# Shaping a minibinder for a Synechococcus lysozyme inhibitor

How can a small protein grip a surface that mixes exposed strand edges, hydrophobic side chains and charges of both signs? Backbone groups need hydrogen-bond partners, nonpolar patches need a close fit, and charged groups are costly to pull out of water.

The target is the membrane-bound lysozyme-inhibitor of c-type lysozyme from an unclassified Synechococcus, possibly just one domain of it. All structures and binding effects here are computational predictions, with no experimental measurements behind them.

Target sequence: MSYRCSGGEQLEATYYELRDRSLAFVRLRLPDGRQLTLPQIASASGARFSADRELTWWIKGNSGFLQQRDSEGEWRVTLKDCDSVV

Starting binder, 88 residues: NNLPAGAYELNLAVQDPADNPEFTPAQKEVVRQLKLALARAIVVTPKSERLRVIDEIIGRYIEKFAAAGGGEIVEVTDTEELERRARQ

Folding the sequences together gives this model.
């Protein structure tokens, strides 16, 4: 699934689960070319994917955003208003 | 060595294999090992390496689970299903 973010960035996300739904995760290709595998974590709203509390991919409906912790430990949206281009 | 309190902040949306009647004993053990490996990695792995180490652990879990007869990895095209499942 391809997303285009408000800054013109492009992100690819492919969502996977085991057939019995015991694990869900995402394979991300970030705009800088890094590829990450992030397990789904609990969330009250939308679907949230994170593994280290330093980077979170969060989606709701056809939209998503990427959050990262800055040098002061604060969550910052580093890719925002990412909309699927399906 | 007990995990620090911070280890419980990573709440995976992964069903406890001990409570899943569809898993064989081998599959239950693989999922148990994955959850322990992820919890340990967050505690012991330097912050700069955590994403890479966690990626490697999940990759090995997928291989072990398939080898234990746990079924196929399936691409999810309906992300609303993932949203519903994420609620505790």
């Amino acid at each position: 699934m391809s997303y285009r973010c408000s800054g013109g960035e492009q992100l690819e996300a492919t969502y996977y689960e085991l057939r019995d739904r015991s694990l869900a995760f995402v394979r991300l290709r970030l705009p800088d070319g890094r590829q990450l595998t992030l397990p789904q974590i609990a969330s009250a709203s939308g679907a949230r994917f994170s593994a280290d509390r330093e980077l979170t991919w969060w989606i709701k409906g056809n939209s998503g955003f990427l959050q990262q912790r800055d040098s002061e430990g604060e969550w910052r949206v580093t890719l925002k208003d990412c909309d699927s281009v399906v | 060595n007990n995990l620090p309190a911070g280890a419980y902040e990573l709440n995976l949306a992964v069903q406890d294999p001990a409570d899943n009647p569809e898993f064989t004993p081998a599959q239950k053990e693989v999922v148990r090992q994955l959850k322990l490996a992820l919890a340990r990695a967050i505690v012991v792995t330097p912050k700069s390496e955590r994403l890479r180490v966690i990626d490697e652990i999940i990759g090995r879990y997928i291989e072990k689970f398939a080898a234990a007869g746990g079924g196929e990895i399936v691409e999810v095209t309906d992300t609303e299903e993932l949203e519903r499942r994420a609620r505790q």

Each mutant is compared with the template, the best design so far, and its substitutions are kept only when it becomes the new template. Residues belong to the binder unless marked as the target's.

## L51→Q and D55→S

Problem: What do glutamine and serine do at these helix 3 positions?

Solution: Computed binding hardly moves. Q51 trades packing on target D52 for a hydrogen bond to target R34. S55 loses the salt bridge to target R27 but still bonds to target T37's backbone. Gains and losses may cancel.

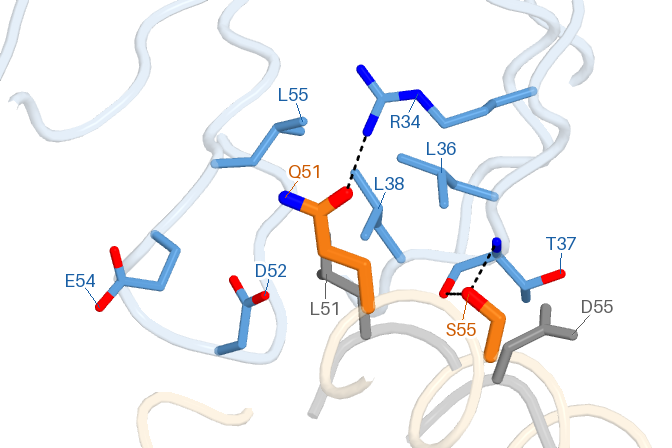
L51→Q and D55→S near target R34, T37 and D52, with old side chains gray, new ones orange and target residues blue. Throughout, dashed lines are the polar contacts of just the one model drawn; the discussion ignores those that don't recur across predictions.

## N11→D and D55→Y

Problem: How does an acid in helix 1 combine with a ring in helix 3?

Solution: The mutant underperforms in silico and cannot be placed reliably. N11 had a backbone bond to target A42, and D55 engaged target R27 and T37. Tyrosine may crowd a spot that tolerates serine, though D11 could also be responsible.

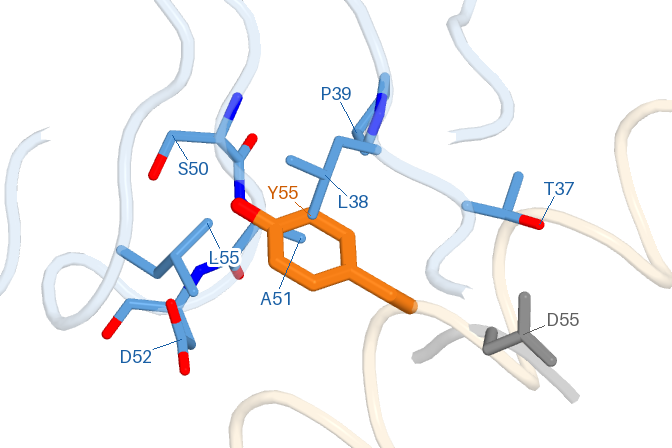
D55→Y overlaid on the earlier pose, near target T37 and P39.

## I42→R

Problem: What if a helix 2 isoleucine becomes a long cation?

Solution: Computed binding rises sharply, giving a new template. I42 only grazed target A51, whereas R42 forms a salt bridge with target D52 and lies against target R53. The bridge apparently outweighs that like charge. The pose also shifts, bringing L38 onto target D52 while helix 1 loses packing.

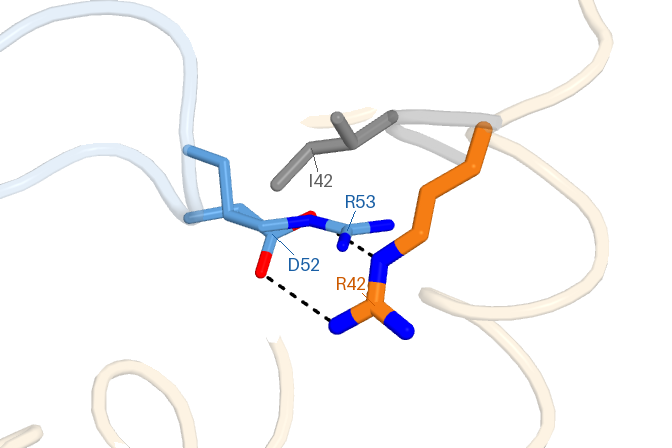
I42→R near target D52 and R53, with the old binder overlaid on the new pose.

## R50→A and I58→F

Problem: Can helix 3 shrink one side chain and enlarge another?

Solution: This pair comes out behind in the prediction. A50 forfeits the salt bridge to target E54. F58 spreads toward target L23 and F25 but leaves target A51, and the pose moves. Broader packing does not guarantee a better fit.

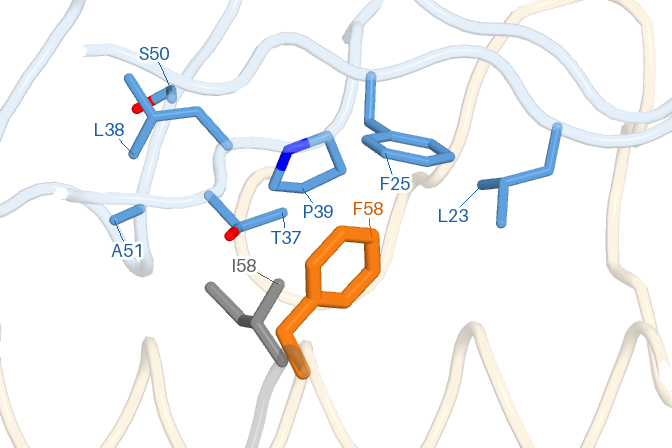
I58→F among target L23, F25, T37 and P39.

## L51→A and I58→L

Problem: What follows from changing these helix 3 residues while keeping them nonpolar?

Solution: Computed binding drops steeply. A51 no longer packs on target E54, and L58 loses target T37. In the shifted pose, R42's bridge to target D52 disappears, suggesting that this packing helps position the charges.

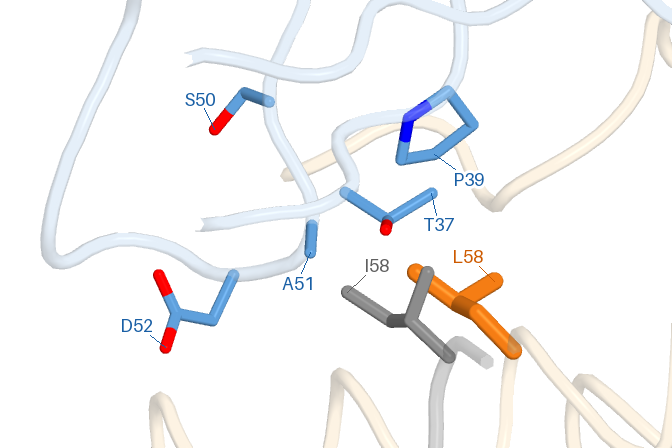
I58→L near target T37, P39 and A51.

## I62→Y and G70→Y

Problem: How do tyrosines fare in helix 3 and the following loop?

Solution: The mutant is far inferior by the score, with no dependable pose. I62 rested on target L23 and F25, while G70 made backbone bonds to target R19 and D20. Either ring might obstruct this close approach.

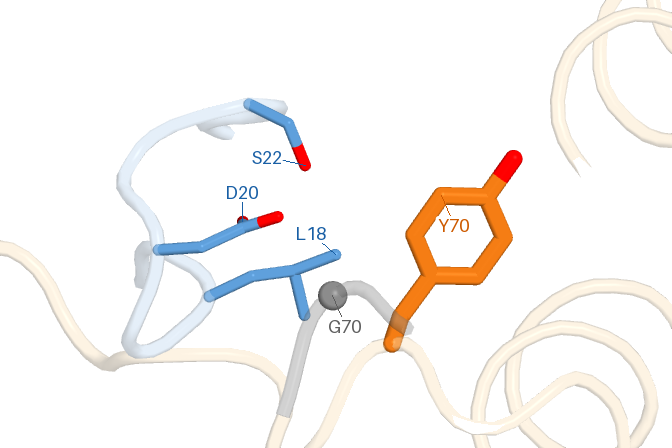
G70→Y overlaid on the earlier pose, near target L18, D20 and S22.

## L34→Y and K47→R

Problem: What about tyrosine in helix 2 with arginine in helix 3?

Solution: The mutant outperforms the template in silico and replaces it. K47 bonded to target R69's backbone; R47 instead engages target E54, by charge and through its backbone, and target Q68. Y34 brushes target P39, where leucine had no lasting contact. Either substitution could supply the gain.

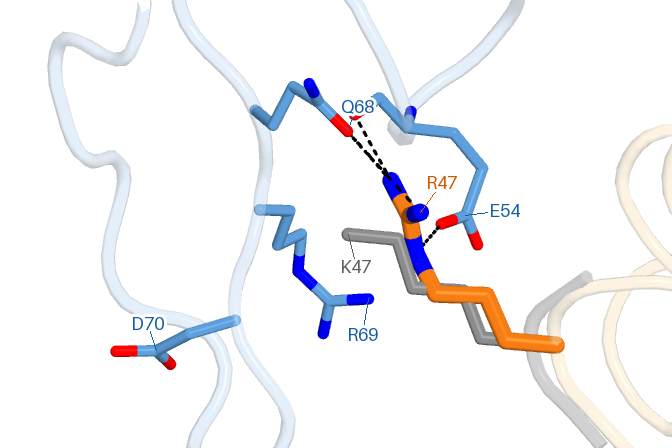
K47→R near target E54, Q68 and R69.

## N11→S and A86→G

Problem: What happens with smaller residues in helices 1 and 4?

Solution: The prediction is level. S11 gives up packing on target A42. A86 only skimmed the target, while G86 forms a backbone bond with target S43, perhaps because glycine can approach more closely.

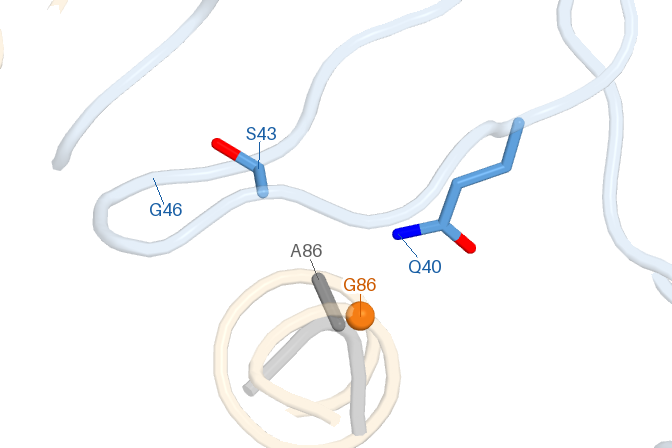
A86→G near target Q40, S43 and G46.

## I62→L and E81→L

Problem: How do leucines serve in helices 3 and 4?

Solution: Computed binding goes down. L62 keeps target F25 and adds target L23, but L81 loses the salt bridge to target R21, and R85 loses its own to target E17. The broken charge network is a plausible cause.

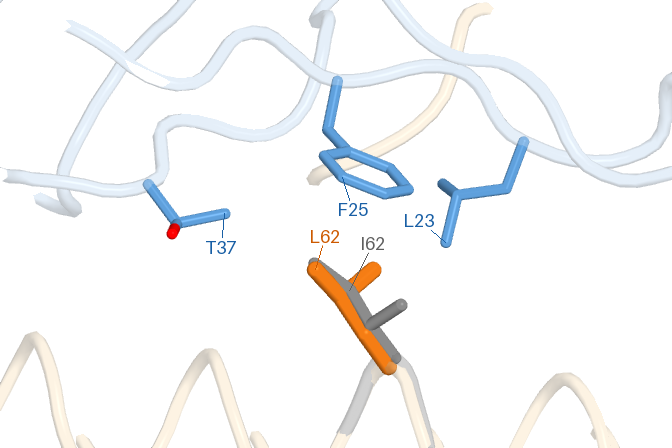
I62→L near target L23 and F25.

## I62→V and A86→G

Problem: What if helices 3 and 4 each lose a carbon?

Solution: Mutant and template roughly tie in silico. Valine, branched like isoleucine, still covers target F25. G86 again bonds to target S43, while R87 slips off target A44.

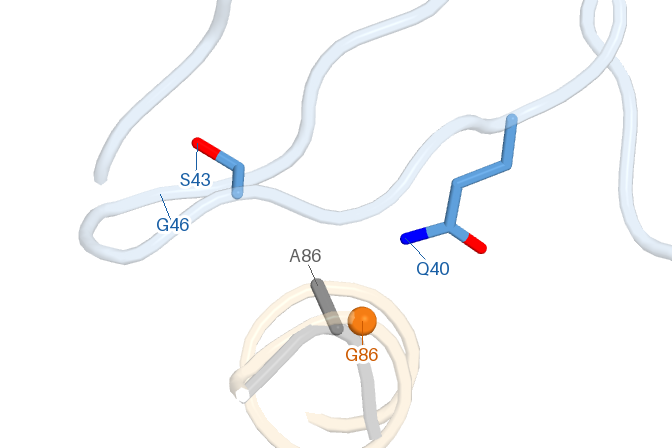
A86→G beside target Q40, S43 and G46.

## N11→S and V30→A

Problem: Does trimming helices 1 and 2 matter?

Solution: Computed binding stays about the same. S11 drops the contact with target A42, and neither valine nor alanine at position 30 steadily meets the target.

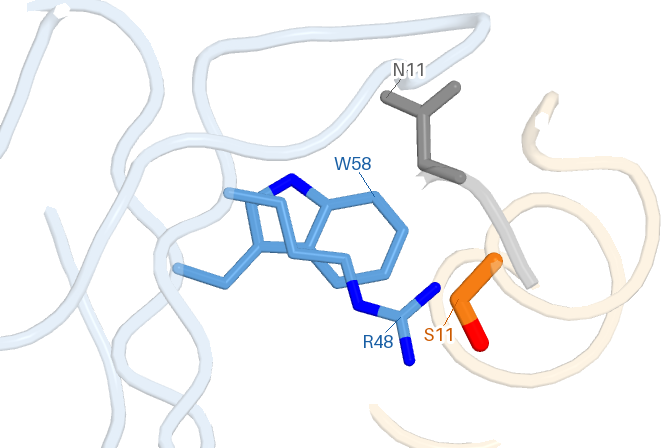
N11→S with target R48 and W58, the old binder overlaid on the new pose.

## N11→S

Problem: What does this helix 1 serine do alone?

Solution: It makes no real difference by the score. N11's packing on target A42 therefore seems dispensable.

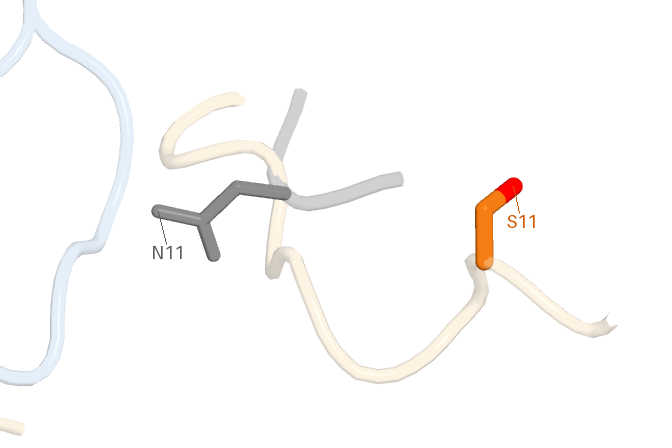
N11→S, the old binder overlaid on the new pose, with no target residue near enough to draw.

## E9→R and I73→H

Problem: How does a helix 1 charge reversal combine with histidine in the strand?

Solution: The prediction barely changes. Position 9 has no stable contact with either charge. H73 packs on target Y16 and F25 as isoleucine did, so a polar ring appears acceptable there.

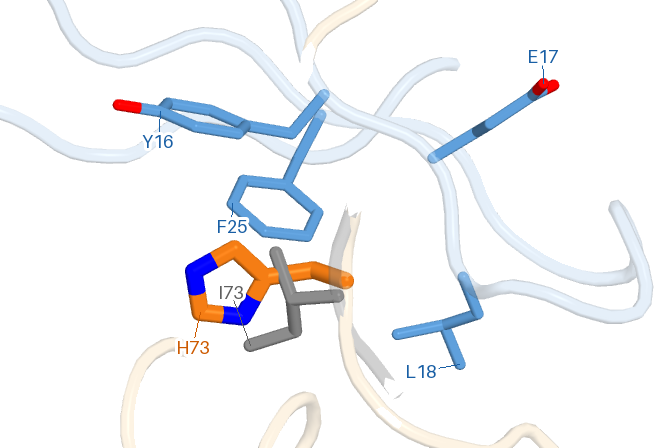
I73→H near target Y16 and F25.

## I54→Q and Y61→L

Problem: What do an amide and a leucine bring to helix 3?

Solution: The mutant underperforms in silico. Q54 leaves target A51 and D52 for target E54, while L61 retains target L23. R47 also changes hydrogen-bond partners. Losing nonpolar cover over target A51 may contribute.

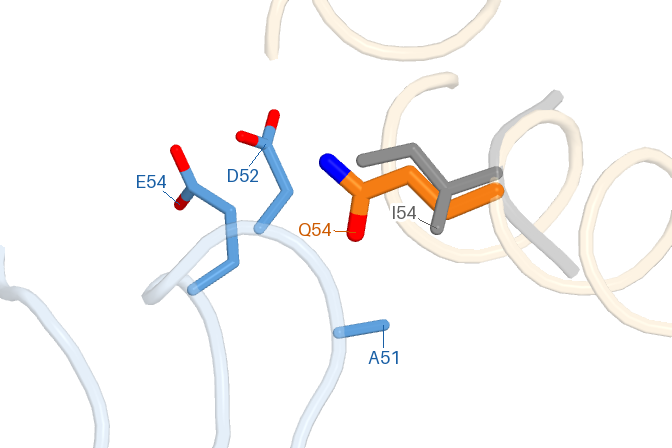
I54→Q near target A51, D52 and E54.

## F65→M and A86→G

Problem: What if a helix 3 ring becomes a flexible chain, alongside glycine in helix 4?

Solution: This mutant comes out ahead in the prediction and becomes the template. F65 touched target L18, S22 and L23; M65 keeps only target L23. F23 now reaches target S22, Q27 bonds to target D20, and G86 to target S43. Earlier G86 mutants were neutral, so methionine is the likelier contributor, perhaps by making room, though it is not tested alone.

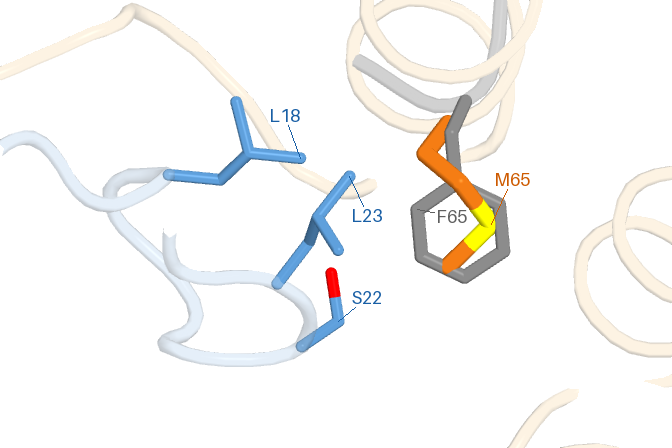
F65→M near target L18, S22 and L23.

## G70→R and V74→I

Problem: How do larger residues fare in the loop and strand?

Solution: Computed binding holds steady. R70 loses glycine's backbone bonds to target R19 and D20, which thus appear nonessential. I74 keeps its backbone bond to target E17 while its packing moves to target R19.

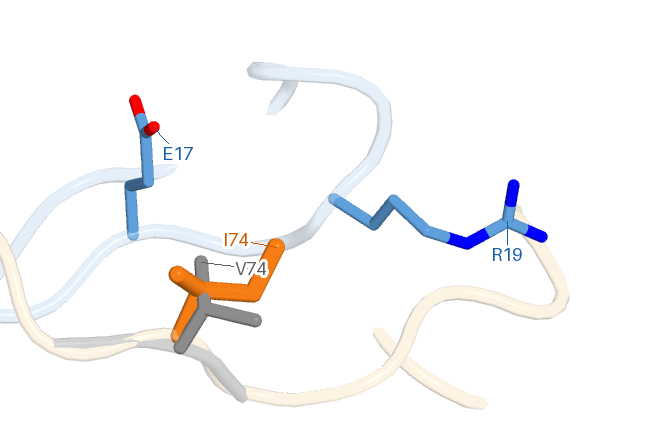
V74→I near target E17 and R19.

## G69→H and R85→Q

Problem: What comes of histidine in the loop and glutamine in helix 4?

Solution: The two designs are comparable by the score. H69 bonds to target D20, which glycine only grazed. Q85 sheds both the bridge to target E17 and the like charge beside target R21, possibly an even trade.

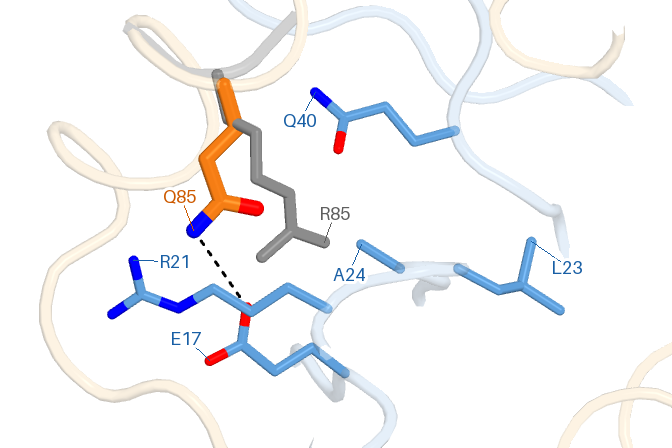
R85→Q near target E17 and R21.

## R47→K and R87→N

Problem: What if arginines in helices 3 and 4 are replaced?

Solution: Neither design leads in the prediction. K47 exchanges target E54 and Q68 for target R69's backbone, and N87 loosens the contact with target A44. Both positions seem accommodating.

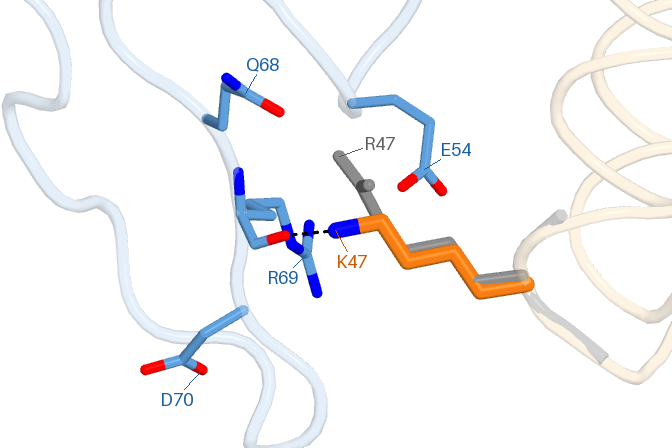
R47→K near target E54, Q68 and R69.

## R47→K

Problem: What does lysine alone do at this helix 3 position?

Solution: Computed binding is essentially unchanged, with the same switch to target R69. Arginine's extra bonds seem to offer little here, hinting that Y34 mattered in the earlier gain, although the contacts do not show why.

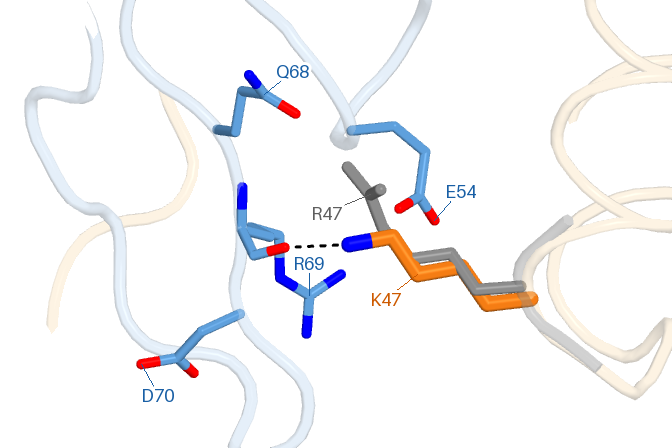
R47→K beside target E54, Q68 and R69.

## What the target wants

The best design carries L34→Y, I42→R, K47→R, F65→M and A86→G. It far outperforms the start in silico, and its modelled interface is confident.

Final binder: NNLPAGAYELNLAVQDPADNPEFTPAQKEVVRQYKLALARARVVTPRSERLRVIDEIIGRYIEKMAAAGGGEIVEVTDTEELERRGRQ

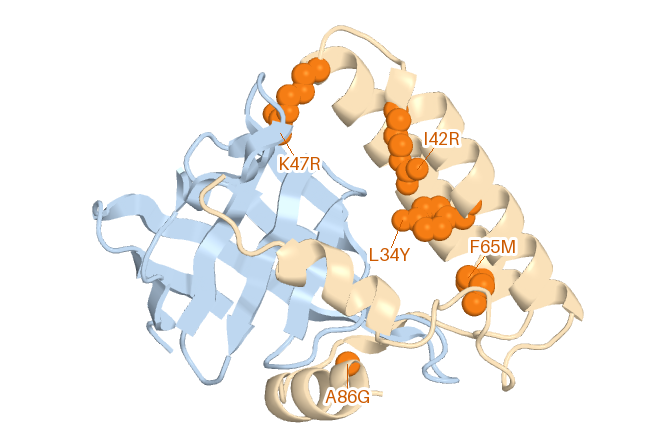
The final complex, with the target pale blue, the binder pale orange and side chains that differ from the start as orange spheres.

The predictions most clearly favor arginine at position 42, paired with target D52. Nearby, R50 pairs with target E54, and position 47 accepts arginine or lysine.

Along helix 3, they favor aliphatic packing: L51 on target E54, I54 on target A51, I58 on target T37 and P39, isoleucine or valine at 62 on target F25, and probably methionine at 65 on target L23. Backbone bonds from E72, V74 and V76 follow the target's Y15–R19 edge, while E81 meets target R21.

The predictions discourage tyrosine at 55, 62 or 70, replacing I58, alanine at 50 or 51, glutamine at 54, and removing E81's charge. Each of these warnings comes from a paired substitution, so the individual blame remains uncertain.